Designing a nanobody against bacterial holo-[acyl-carrier-protein] synthase

This site on holo-[acyl-carrier-protein] synthase mixes aromatic side chains with charged ones, many of them arginines. A binder has to cover the greasy surface without stranding a charge away from water or a partner. All structures and binding effects described here came from a prediction model, and none from the bench.

Target sequence: MIVGLGIDVARVDRIEDYLNRFGDRFIARVCTESEQREAARYSHTKSKANHLAGRIAAKEAASKALGTGFSGGVSWKDFEIVRQAGGCPLLRATGVAAQKMSQRGVSNVVLSISHDGGIAAAVVVFEGE

Starting nanobody: EVQLVESGGGLVQPGGSLRLSCAASGFSISNYVMAWFRQAPGKEREFVAESLGPDDPNYGASVVGRFTMSRDDSKNTVYLQMNSLRAEDTAVYYCAAVGLGSSPDAPDYWGQGTLVTVSS

Predicted structure:
């Protein structure tokens, strides 16, 4: 049964602006340490912004699927996007986000990310029961 | 509903100090870039300060060294401590919130503003 659904889009040029203004402090605010190491593999700001836009869209979509946004103790670092073998993204949750997901009976999370035209889009579905 | 409500404005003499507050409701500031802007009569809106987190504010050139921005995420409030005030600091001061997935130049939310007048 679907117990949550979220969608979000993020513009790559806007993430690039944050990287130019805040540098690594922006990445450190929104990314787990594992995600920061993955982002560091991108040497050019534009390609790093494109990568991060997908992660940011996924986390915003997850917060919408949870129904909280980034409120009630739910933060960016409560969500982690992990690359599986074969390149498929997986969403993990910890902390307050994980607690709220458990309270809602979430047993499975489906994530899809797509990039085109300077935009990253992400869809998150929470399944339960 | 989302609101940003500024307070603490008023009349102050040159060289004086004021502390502005901006209380947010309907969202958590911990996940936003919080910013202060000002608009003097007959002039365009000017960037004053921004904060991604408690320890990393950036400032506009006209206020650096004189103004200090801080935030208390647990109280959902940001502050602007304004010292060594000058006549050219006279303006309506606005609080703003910029979503991390949004344009850095296009805040998601604006407050109504609080007037600061620096005059003898």
């Amino acid at each position: 049964m679907i117990v949550g659904l979220g969608i979000d889009v993020a513009r790559v040029d806007r993430i690039e602006d944050y990287l130019n203004r805040f540098g690594d402090r922006f990445i450190a605010r929104v990314c787990t340490e594992s995600e920061q190491r993955e982002a560091a593999r991108y040497s050019h700001t534009k390609s790093k912004a494109n990568h991060l836009a997908g992660r940011i869209a996924a986390k915003e979509a997850a917060s919408k699927a949870l129904g909280t946004g980034f409120s009630g103790g739910v933060s960016w670092k409560d969500f982690e996007i992990v690359r599986q073998a074969g390149g498929c993204p997986l969403l993990r949750a910890t902390g307050v986000a994980a607690q709220k997901m458990s309270q809602r009976g979430v047993s499975n999370v489906v994530l899809s990310i797509s990039h085109d035209g300077g935009i990253a889009a992400a869809v998150v579905v929470f399944e339960g029961e | 509903e989302v609101q940003l409500v500024e307070s603490g404005g008023g009349l102050v003499q040159p060289g004086g100090s004021l502390r502005l507050s901006c209380a947010a409701s309907g969202f958590s500031i911990s996940n936003y870039v919080m910013a202060w802007f000002r608009q003097a009569p007959g002039k365009e809106r000017e960037f004053v300060a921004e904060s991604l987190g408690p320890d990393d504010p950036n400032y506009g050139a006209s206020v650096v060294g004189r103004f200090t921005m801080s935030r208390d995420d647990s109280k959902n409030t940001v502050y602007l401590q304004m010292n060594s005030l000058r006549a050219e600091d006279t303006a309506v001061y606005y609080c703003a919130a910029v979503g991390l997935g949004s344009s850095p130049d296009a805040p998601d939310y604006w407050g109504q503003g609080t007037l600061v007048t620096v005059s003898s």

Numbering is sequential along each chain. At the start, the binder's CDR1 lay against target F70 and W76, CDR2 against target F22, F26 and R29, and CDR3 reached target Y18, F26, W76 and E60. Each mutant was made from, and compared with, the best design up to that point, the working design.

1. L100P, in CDR3, underperformed in silico. The leucine had rested against target F26 and W76, whereas the proline mutant could not be placed reliably on the target. Proline has less reach, lacks a backbone NH and restricts the loop, any of which could have been responsible.

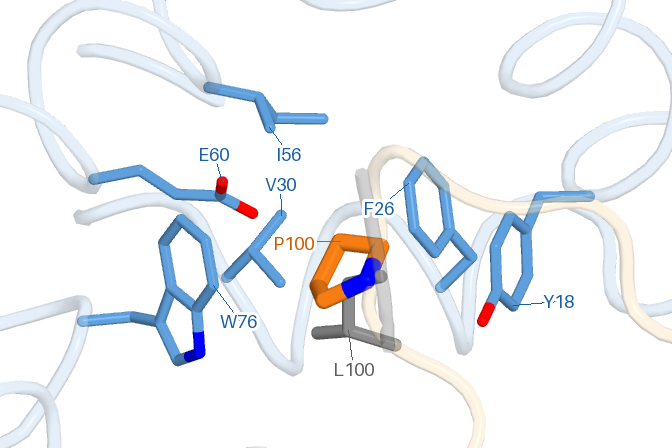
L100P near target Y18, F26 and W76, with the old side chain gray, the new one orange and target residues blue. The close-ups each come from a single predicted structure, whose polar contacts are dashed; only those that persist from model to model count as bonds in the text.

2. Y32F, in CDR1, left the ranking essentially unchanged. Neither ring made a consistent contact with the target, so the hydroxyl apparently had little to do in this pose. Binder N31 gained a hydrogen bond to the backbone of target V74, without evident benefit. Y32 stayed.

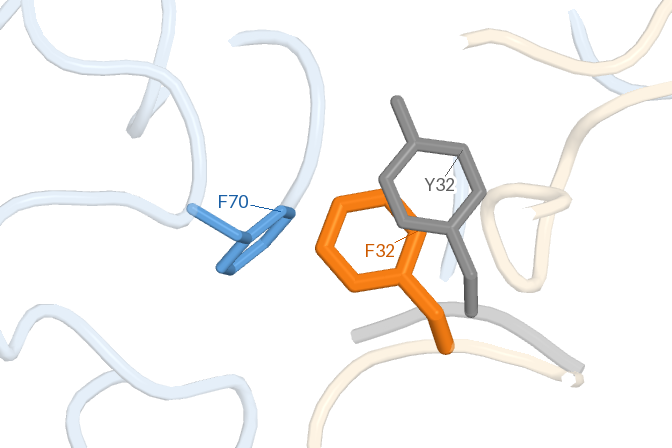
Y32F shown with target F70.

3. L100I was predicted to bind more tightly and became the working design. Isoleucine kept the contacts with target F26 and W76, added Y18 and V30, and hydrogen bonded through its backbone to Y18 and E60. Its branched shape seemed to suit this hydrophobic cluster. The pose also shifted: binder G26, F27 and N31 picked up target G72, S71 and S75, respectively, while binder V33 came away from target Y18 and F22.

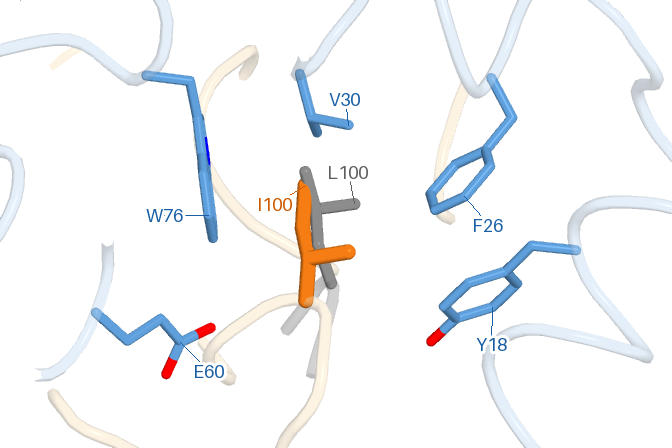
L100I among target Y18, F26, V30, E60 and W76.

4. F27P, in CDR1, ranked lower. The phenylalanine had leaned on target S71, and proline made no lasting contact. As the pose moved, binder G26 lost its backbone bond with target G72, and binder N31 its packing on S75 and backbone bond to W76. Gains elsewhere did not compensate, suggesting that proline disturbed how CDR1 sat along the target loop.

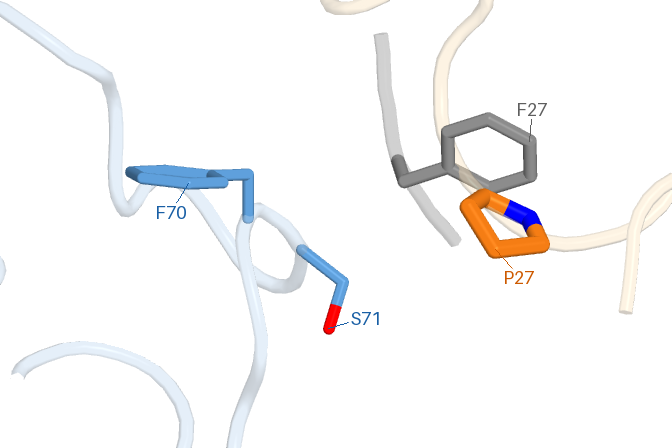
F27P beside target F70 and S71.

5. P104R, in CDR3, outperformed the working design in silico and was carried forward. Proline had lain against target R14, while arginine found no consistent partner, so the contacts did not explain the gain. A change in loop flexibility or longer-range electrostatics was possible.

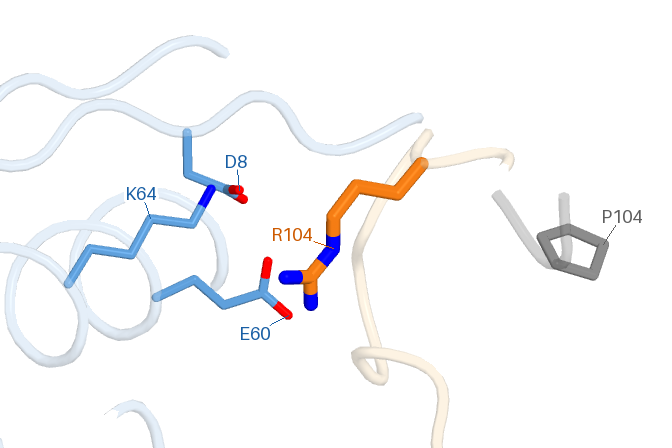
P104R with target D8, E60 and K64, the old binder laid onto the new pose.

6. N31Q, in CDR1, made no real difference to the ranking. Both amides nestled against target F70, S75 and W76 and bonded to W76 through their backbone. The longer glutamine added a hydrogen bond to the W76 backbone, but this brought no clear advantage, and N31 was kept.

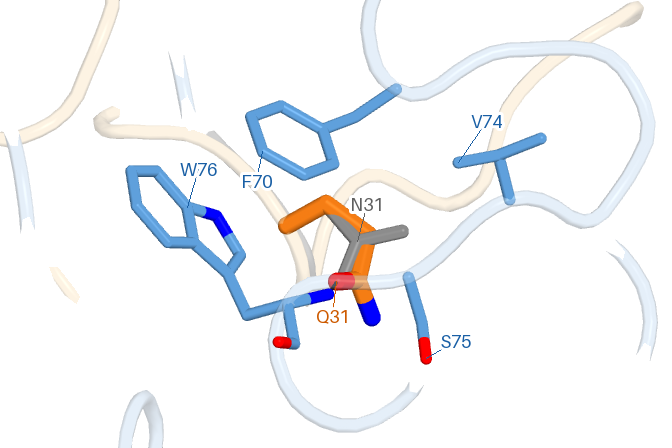
N31Q next to target F70, V74, S75 and W76.

7. G101R, in CDR3, was predicted to bind more weakly. Glycine had made a backbone-to-backbone hydrogen bond with target R11. Arginine replaced this with salt bridges to target D8 and E60 and contacts with V9, A10 and R14. These looked attractive, but the pose shifted and CDR1 lost packing on target F70, S71 and S75. Accommodating the long side chain probably cost more than its salt bridges returned.

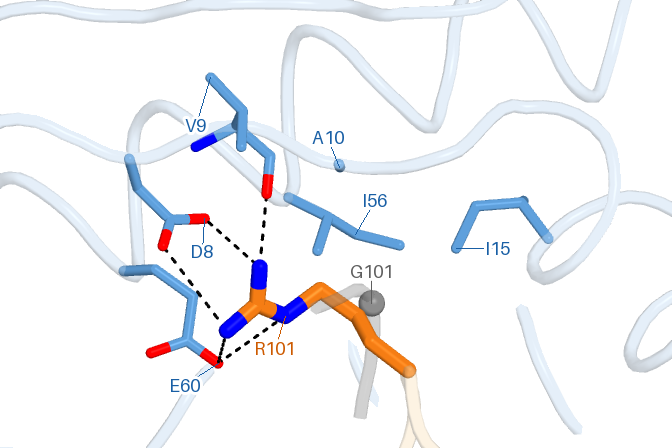
G101R with target D8, V9, A10 and E60.

8. With I100K, the design ranked lower. Lysine still touched target V30 and W76 and kept the backbone bond to E60, but gave up Y18 and F26. Binder S102 gained a bond to target E60, while binder S30 lost one to target R29. A charged, flexible chain was probably a poor filler for this hydrophobic cluster, and it formed no salt bridge in return.

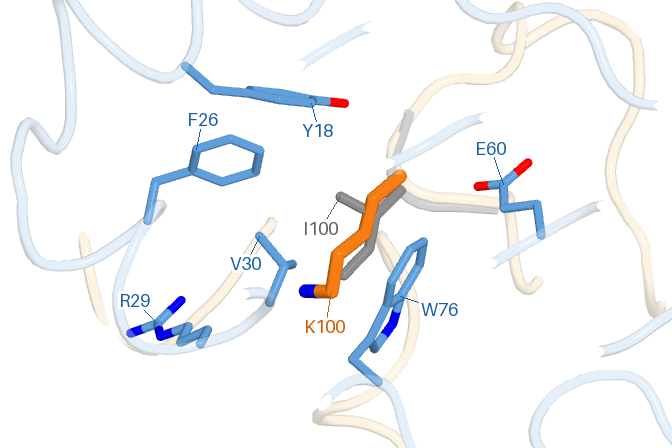
I100K among target Y18, F26, V30, E60 and W76.

9. L52F, in CDR2, ranked about level with the working design and was not adopted. Leucine had packed against target Y18, F22 and F26. Phenylalanine kept the last two, traded Y18 for R29 and preserved the backbone bond to R29. The patch seemed to accept either large hydrophobic side chain.

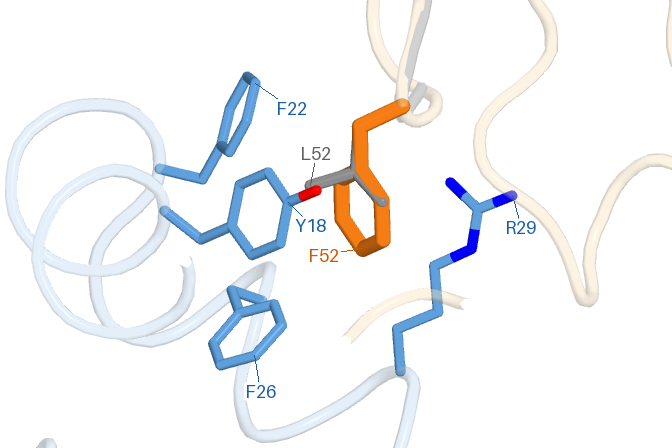
L52F against target Y18, F22, F26 and R29.

10. E50D, in CDR2, underperformed by a wide margin in silico. Glutamate had by now formed a salt bridge with target R14, and the shorter aspartate paired with R21 instead. The pose moved, bringing new CDR3 contacts but separating binder Y32 from target F70, binder L52 from target Y18 and binder D56 from target R21. With the charge unchanged, reach was the likely issue.

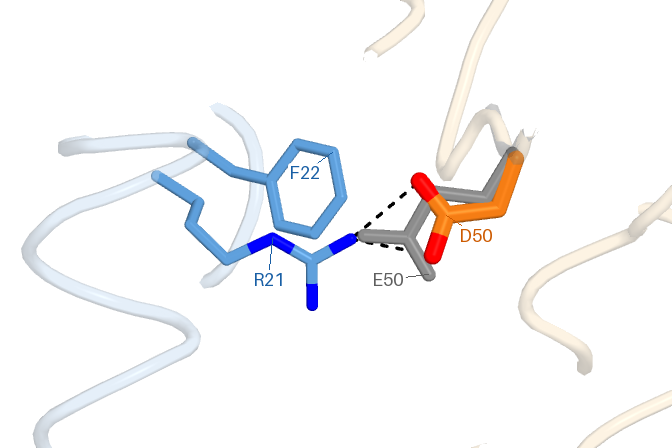
E50D with target R21 and F22, the old binder laid onto the new pose.

11. Y32W neither raised nor lowered the ranking appreciably. In the working design's pose, tyrosine now packed on target F70 and hydrogen bonded to its backbone. Tryptophan did both as well, so the larger ring appeared to add nothing, and Y32 remained.

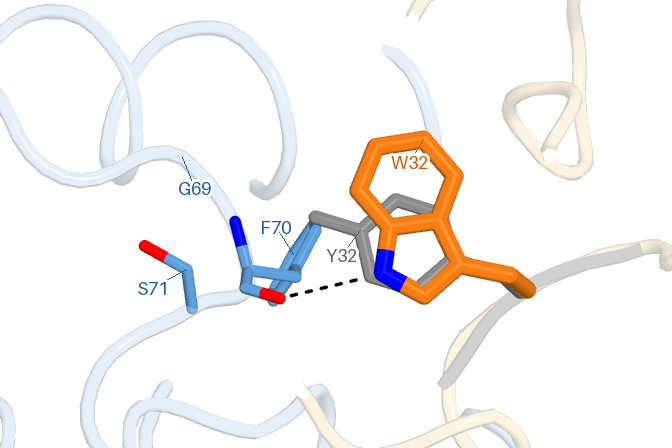
Y32W beside target G69, F70 and S71.

12. Weaker binding was predicted for N58Y, in CDR2. Asparagine had only grazed target R21, whereas tyrosine packed against it. Aromatic rings often pair well with arginine, so the contacts gave no clear reason for the decline.

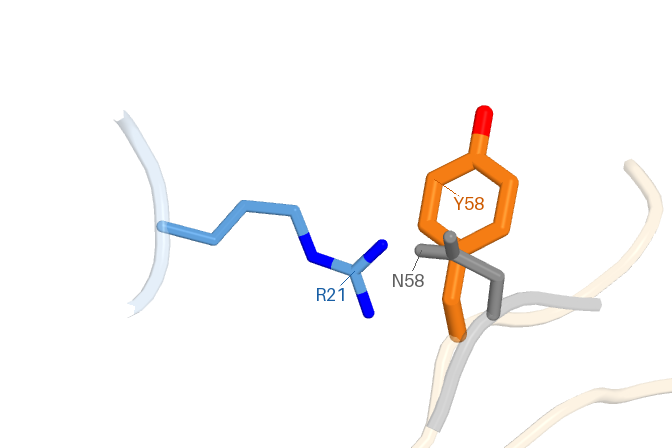
N58Y next to target R21.

13. V33H, in CDR1, ranked far lower. Valine had made only glancing contact with target R14 and Y18. Histidine pressed against Y18 and hydrogen bonded to it, which on its face should not have hurt. One possibility was that a larger, polar ring fitted badly between the binder's own loops.

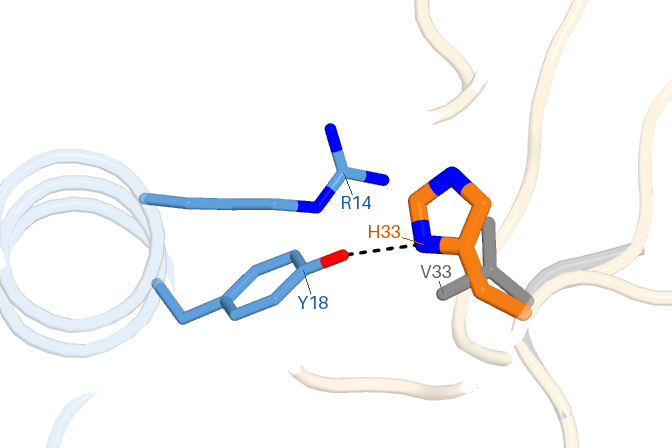
V33H with target R14 and Y18.

14. N58H performed much like the working design in silico. Histidine, like asparagine, just brushed target R21. Given the tyrosine result, this edge position seemed to tolerate a modest polar side chain better than a bulkier one. N58 was retained.

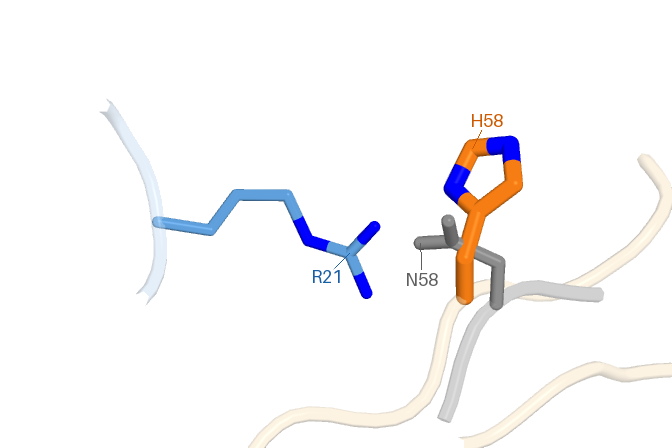
N58H next to target R21.

15. I100Y produced no clear change in predicted binding. Tyrosine covered target F26, V30 and W76 and hydrogen bonded to R29, but lost isoleucine's packing on Y18 and backbone bonds to Y18 and E60. The exchange apparently came out even, showing that an aromatic ring could also serve here. I100 stayed.

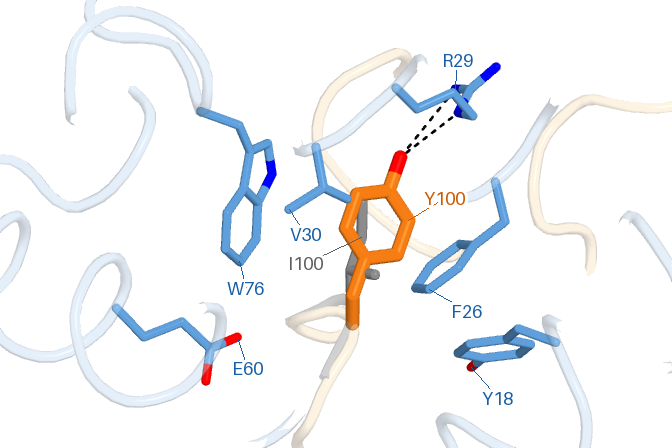
I100Y among target Y18, F26, R29, V30, E60 and W76.

16. Y32F/G53D, in CDR1 and CDR2, ranked far higher and became the working design. F32 kept the packing on target F70 but lost the hydrogen bond to its backbone. G53 had scarcely reached target R29, whereas D53 lay against F22 and formed a salt bridge with R25. That charge pair was a plausible source of the gain, since Y32F alone had been neutral. However, that comparison came from a different pose and G53D was never tried alone, so the credit belonged to the pair.

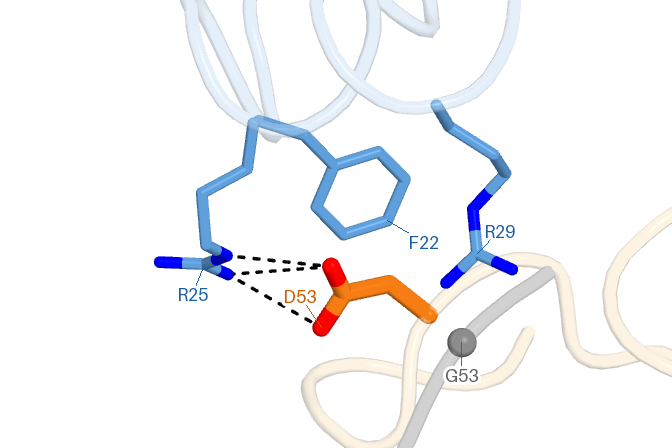
The G53D substitution of Y32F/G53D, with target F22, R25 and R29.

17. L52A was predicted to bind much more weakly. Leucine had been touching target Y18, F22, F26 and R29. Alanine kept the first two and the backbone bond to R29, but no longer packed on F26 or R29. Binder D73 also lost its salt bridge with target R29, and binder I100 its contact with target V30. Despite a new backbone bond from binder F32 to target R29, the small side chain probably left the hydrophobic core underfilled.

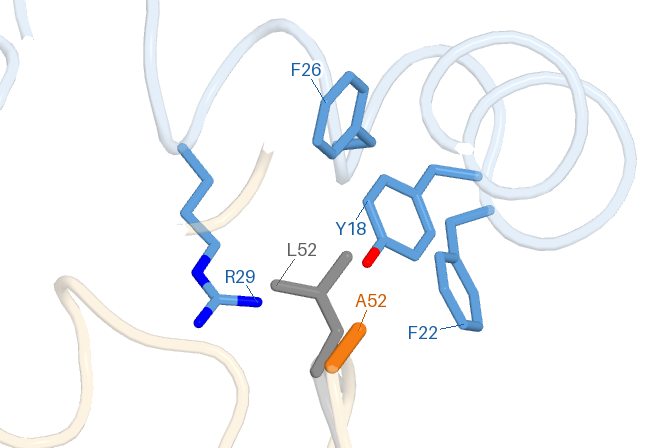
L52A against target Y18, F22, F26 and R29.

18. L52D also fell far below the working design in silico. Where leucine had been seated among target Y18, F22, F26 and R29, the aspartate mutant gave no dependable pose. Target R25 and R29 were close, but placing a carboxylate against aromatic rings likely cost more than those charges could repay.

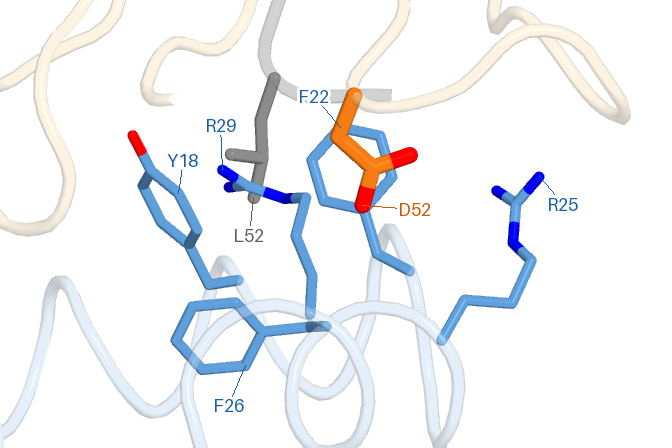
L52D near target Y18, F22, R25, F26 and R29.

The best design overall carried Y32F/G53D/L100I/P104R. It ranked far higher than the start, and its interface was predicted with confidence.

Final nanobody: EVQLVESGGGLVQPGGSLRLSCAASGFSISNFVMAWFRQAPGKEREFVAESLDPDDPNYGASVVGRFTMSRDDSKNTVYLQMNSLRAEDTAVYYCAAVGIGSSRDAPDYWGQGTLVTVSS

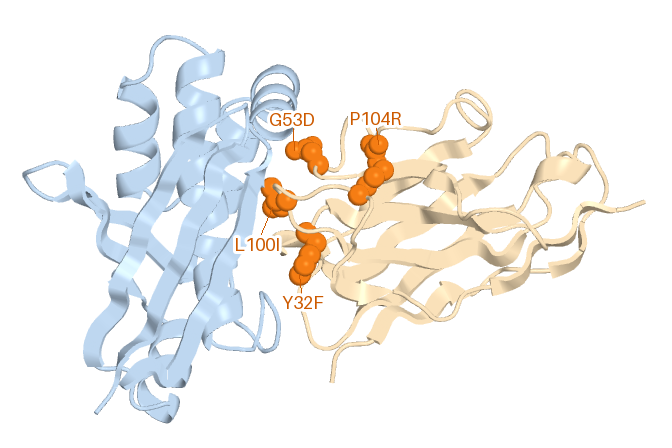
The whole final complex, with the target pale blue, the binder pale orange and side chains that differ from the start as orange spheres.

On this target, the predictions favored a hydrophobic center built on two binder positions. Position 52, against target Y18, F22, F26 and R29, needed a large nonpolar side chain, leucine or phenylalanine. Position 100, against target Y18, F26, V30 and W76, did best with isoleucine or tyrosine. Alongside these, CDR1 followed the target's F70 to W76 stretch, with F27 retained, an amide at 31 and an aromatic ring at 32.

Around that center, the favored design met the target's arginines with acidic groups: binder E50 with R14, D53 and D55 with R25, D56 with R21, and framework D73 with R29. Of these, only 50 was varied alone, and it needed glutamate's length. Arginine was preferred to proline at binder 104, for unclear reasons, even though it ended up near the like charge of target R14.

The predictions argued against charge at binder 52 or 100, shrinking 52, proline at 27 or 100, and the bulkier replacements tried for V33, N58 and G101. Extra contacts at those last three positions came with weaker predicted binding, so a new contact was worth judging by how the whole interface responded.